Recognition of a resolvase catalytic domain by a designed minibinder

A lysine near the amino terminus marks this site, standing on a short strand beside a largely hydrophobic helical face. The target was a resolvase/invertase-type recombinase catalytic domain-containing protein from Pseudomonadota, and the binder had 92 residues. No binder here was made or assayed; all structures and binding effects were predicted.

Target sequence: MLKVVLDKKGEQMAAAQDSIGVVVLEPNKQLLDKLCASSERVWGQHEVLPRQTGKELALAAENLNVGLVVVRSSFQRSSALVQSTLLDLYAAGTQILVVQDTPFRVSESAWATVAGIHFLSDRATDDQLHDVLTMALVRHCMPQLNKLI

Starting binder: SIYERIVEEARDLYDENDADEVDMLLVKEDPKTGELSLKTFRIKKGEISEELVKRILKENPGYIVALLSVKPKDPSKPEELVIINLAPALNQ

The binder's fourth strand paired with target M1, K3 and V5, while its other strands covered the helix bearing target M135, R139 and M142. Each mutant was compared with the reference, the best design up to that point.

The first mutant was E79Y+I83V. Binder E79, in a loop, hydrogen-bonded to target H130 and the R41 backbone, while I83, on the fourth strand, touched target L2 and C141 and shared backbone bonds with K3 and V5. Swapped into the reference, the pair impaired predicted binding. No reliable complex emerged, and the effects of the two substitutions could not be separated.

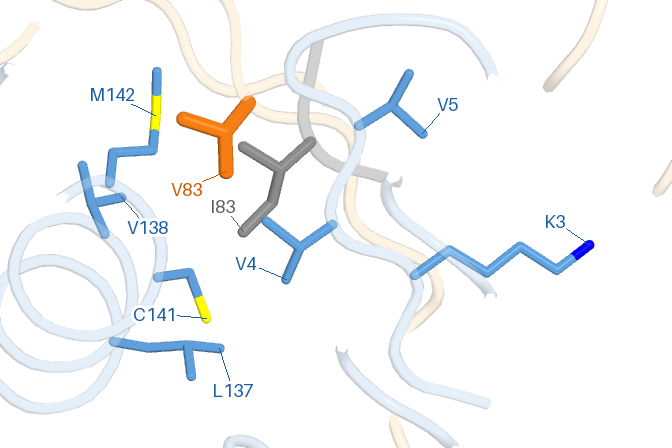
I83V near target K3, V5, L137 and C141, with the old side chain gray, the new one orange and target residues blue. In every panel, a dashed line is a polar contact in that particular model; the discussion ignores those that don't recur across predictions.

E79L changed only the loop glutamate, the partner of target H130 and R41. The change seemed to hurt in the model. Leucine kept the backbone bond to R41 and rested against both residues, but lost the hydrogen bond to H130, which the new nonpolar contact apparently did not repay.

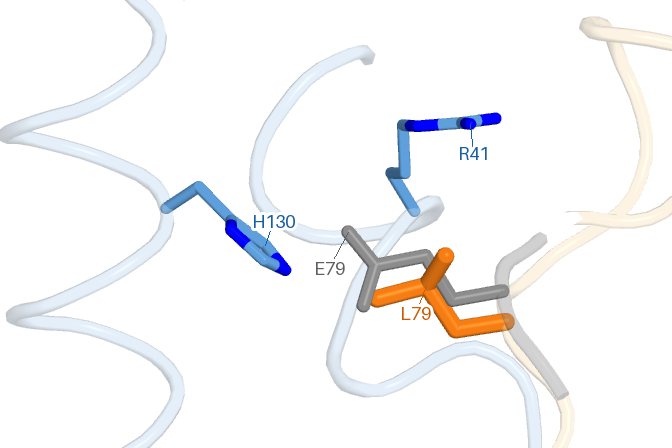
E79L with target R41 and H130.

I64Y replaced a third-strand isoleucine that lay against target L145. Predicted binding, given this substitution, dropped sharply. The binder could not be placed with confidence; perhaps the broad, rigid ring did not fit there.

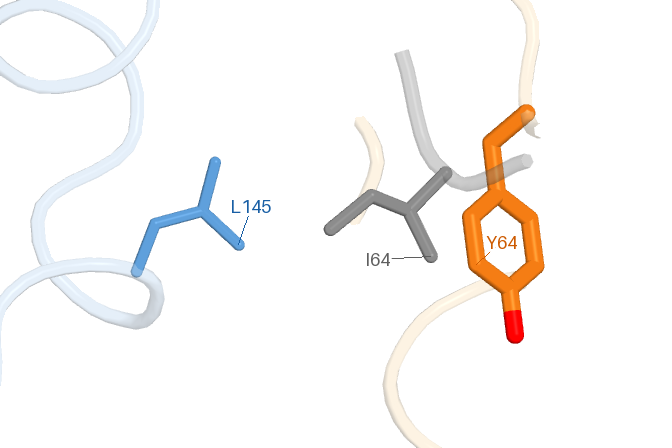
I64Y with target L145.

V82D+I83M altered neighbors on the fourth strand, where V82 leaned on target K3 and I83 on L2 and C141. Were the binder to take on both, the expected result would be a large loss of binding. The docking was uncertain. Aspartate might have paired with the lysine, but it is a poor strand former, and methionine lacks isoleucine's branched shape; either could have been responsible.

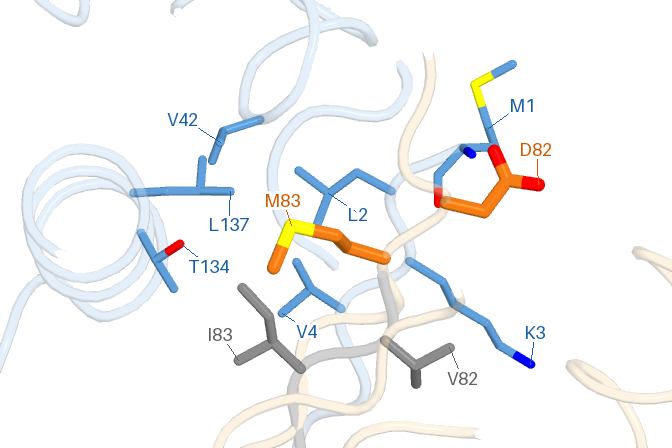
V82D+I83M laid onto the reference's pose, near target L2, K3, V4 and L137.

L81I concerned a fourth-strand leucine that touched target L2 and made backbone bonds with M1 and K3. Introduced into the reference, it boosted predicted binding, and the mutant became the new reference. Isoleucine kept those interactions, and binder I83 gained contact with target L137. Branching at the beta carbon favors an extended backbone and may have steadied the paired strands.

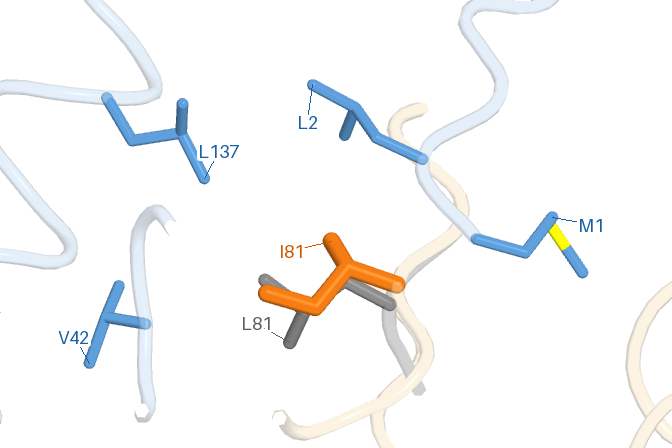
L81I with target M1, L2, V42 and L137.

I83V was then made alone. In the current reference, I83 nestled among target L2, L137, V138, C141 and M142. The change seemed to hurt badly in the prediction. Valine preserved the backbone bonds to K3 and V5, but touched V4 in place of that hydrophobic cluster. Being one carbon shorter, it probably left the pocket underfilled.

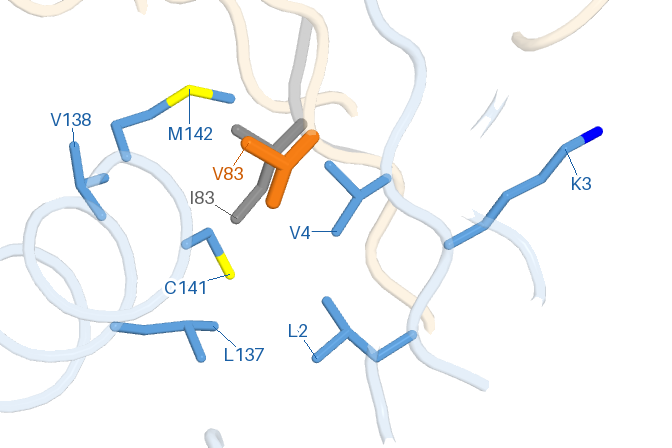
I83V with target L2, V4, L137, V138, C141 and M142.

E35N changed a second-strand glutamate that only grazed target R139. Computed binding stayed about level, and the reference was retained. Asparagine was equally peripheral, suggesting that the charge at this position contributed little.

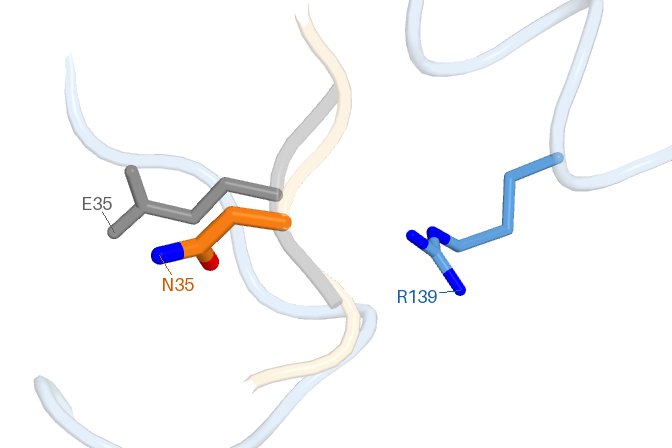
E35N with target R139.

L38N+L86I combined a second-strand position, where L38 lay against target D131 and M135, with a loop position that had no lasting target contact. Were the binder to adopt both, the predicted result would be an improvement, and this mutant became the reference. N38 hydrogen-bonded to D131 while still touching M135, and I86 made no steady contact either. Target M142 lost binder V65, I83 and N85 as neighbors but gained L36. An amide plausibly suited the aspartate better than leucine had, although neither substitution was examined alone.

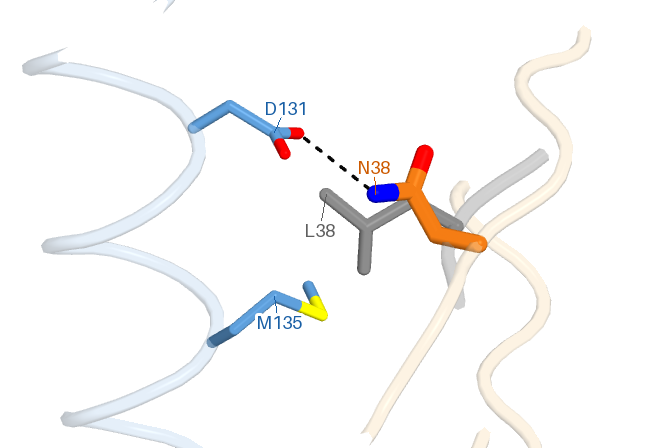
L38N with target D131 and M135.

I64M returned to the third strand, where I64 now just brushed target M142. Placed in the reference, it did not appreciably alter predicted binding and was not kept. Methionine reached target L145, and binder I83 and N85 regained M142, but L36 lost M142 and N85 lost a hydrogen bond to the L145 backbone. These shifts may have canceled, with a flexible chain fitting where tyrosine apparently had not.

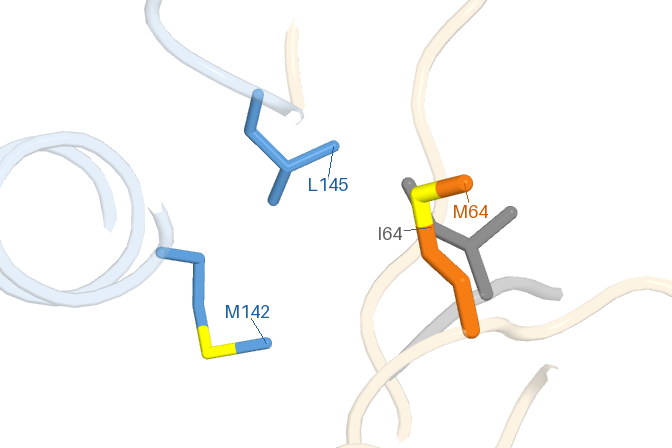
I64M with target M142 and L145.

I83P replaced the isoleucine that contacted target L2, L137, V138 and C141 and bonded to the K3 and V5 backbone. The change seemed to do severe harm in the model, which gave no dependable binding geometry. Proline has no amide hydrogen to donate and distorts strands, so it likely spoiled both the pairing and the filling of the pocket.

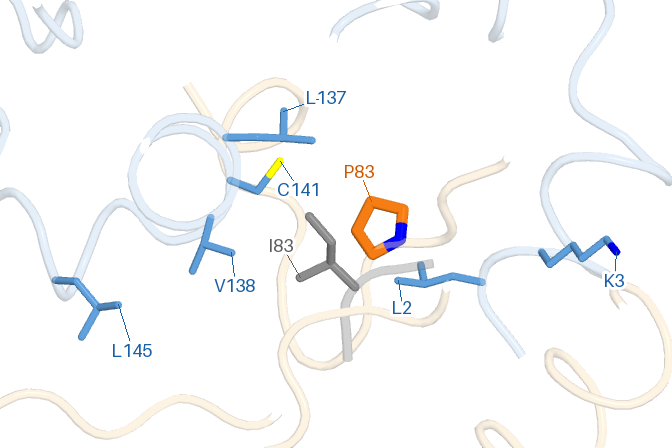
I83P with target L2, K3, L137, V138 and C141.

I81V shortened a side chain that by now touched target L2, V42 and L137. With this substitution, predicted binding dropped. Valine retained L2 and the backbone bonds but no longer reached V42 or L137. Beta branching alone was evidently insufficient; the position seemed to need isoleucine's length as well.

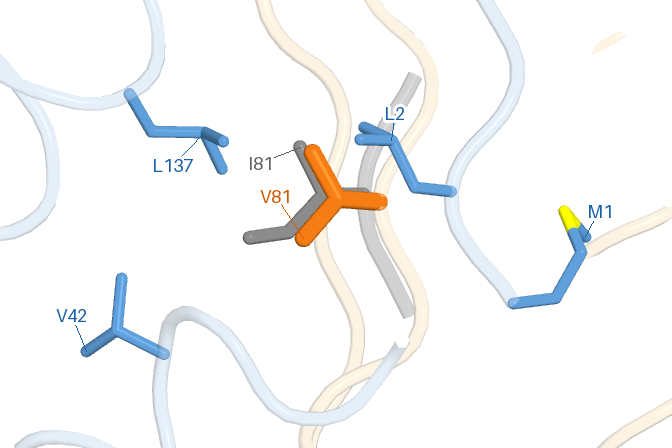
I81V with target M1, L2, V42 and L137.

L36E affected a second-strand leucine lying across target M135, V138, R139 and M142. Were the binder to carry it, the expected result would be a heavy loss of binding. No trustworthy complex was obtained. Although R139 offered a positive charge, the patch was mostly nonpolar, and burying a carboxylate there was probably costly.

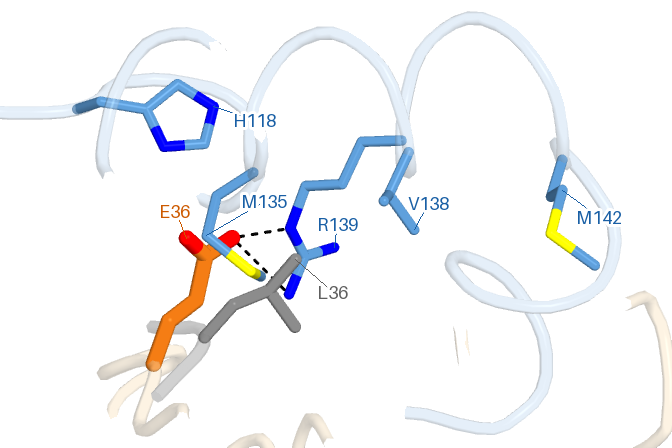
L36E with target M135, V138, R139 and M142.

L67R+K71R changed a third-strand leucine touching target T134 and a loop lysine at the fringe of target H130. Swapped in together, they strongly impaired predicted binding. R67 still met T134 and R71 hydrogen-bonded to H130, but binder V27 and L36 lost target V138, and L36 also lost M142. A long, charged side chain at 67 may have disturbed this hydrophobic layer, though its share of the loss was not isolated.

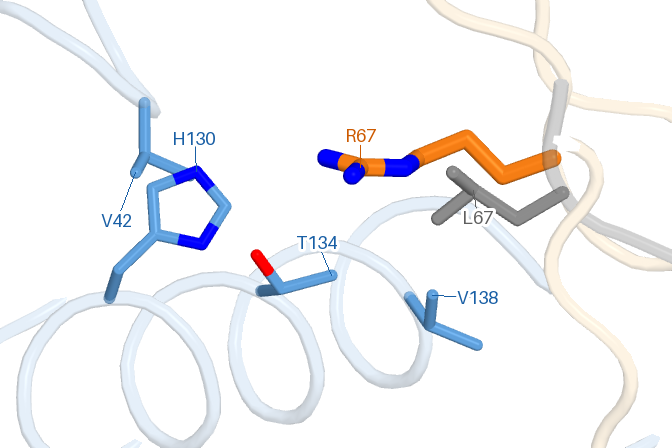
L67R with target V42, H130, T134 and V138.

P88V replaced a loop proline resting on target I149. The change seemed to hurt greatly in the prediction, and the binder shifted on the target. V88 lay against target D7 instead, while binder V27 and L36 again lost V138 and L36 lost M142. The proline's rigidity may have helped hold the original arrangement.

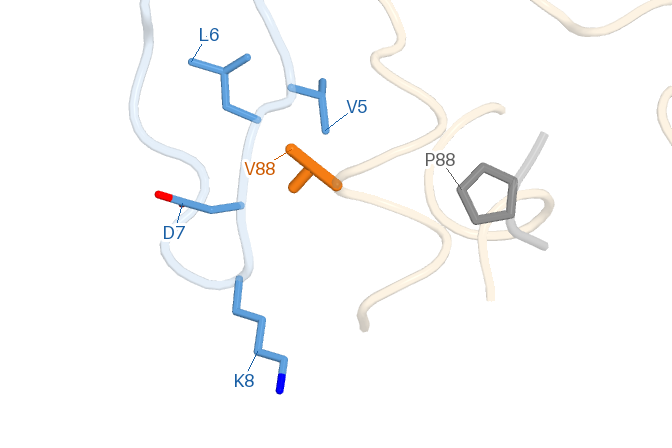
P88V, with the old binder laid onto the new pose, near target V5, L6, D7 and K8.

S37M+V82M changed a second-strand serine that skimmed target M135 and the fourth-strand valine beside target K3. Modelled binding, given the pair, fell steeply. M37 found no steady partner, whereas M82 touched K3 and V5; binder E9 lost its packing against K3, and N85 its bond to the L145 backbone. Methionine at 82 may have crowded E9 or, like aspartate, supported the strand less well than valine, but neither was tried alone.

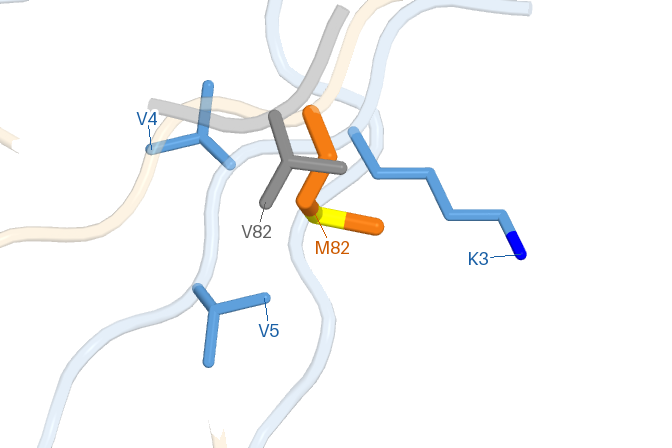
V82M with target K3, V4 and V5.

The best design was therefore L38N+L81I+L86I, which had a confidently modelled interface and was predicted to bind far better than the starting binder.

Final binder: SIYERIVEEARDLYDENDADEVDMLLVKEDPKTGELSNKTFRIKKGEISEELVKRILKENPGYIVALLSVKPKDPSKPEEIVIINIAPALNQ

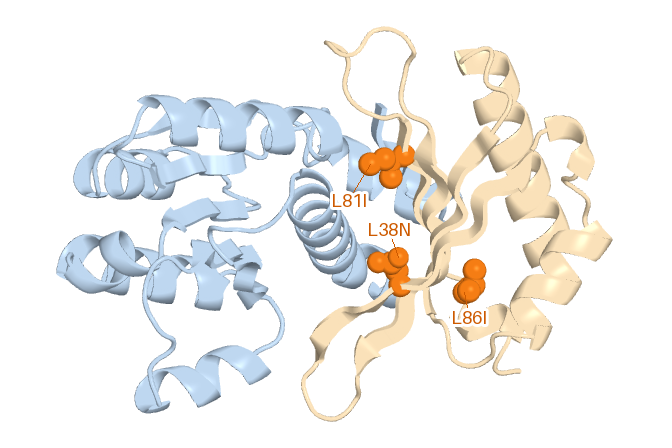
The final complex, with the target pale blue, the binder pale orange and side chains that differ from the start shown as orange spheres.

The predictions favored a binder that paired a strand with the target's amino terminus and filled the adjoining hydrophobic surface. Isoleucine was preferred at binder 81, toward target L2, V42 and L137, and at 83, toward L2, L137, V138 and C141. Leucine at 36 covered the target helix from M135 to M142, and proline at 88 met I149. Around this core, the favored design had polar partners: binder E9 for target K3, E29 for R139, E79 for H130 and N38 for D131, the last supported only jointly with L86I.

Binder position 35 tolerated asparagine and 64 tolerated methionine. The predictions argued against shortening 81 or 83, proline at 83, a negative charge at 36, tyrosine at 64, leucine at 79 and valine at 88. Arginine at 67 and replacements for V82 were also suspect, though only on the evidence of double mutants.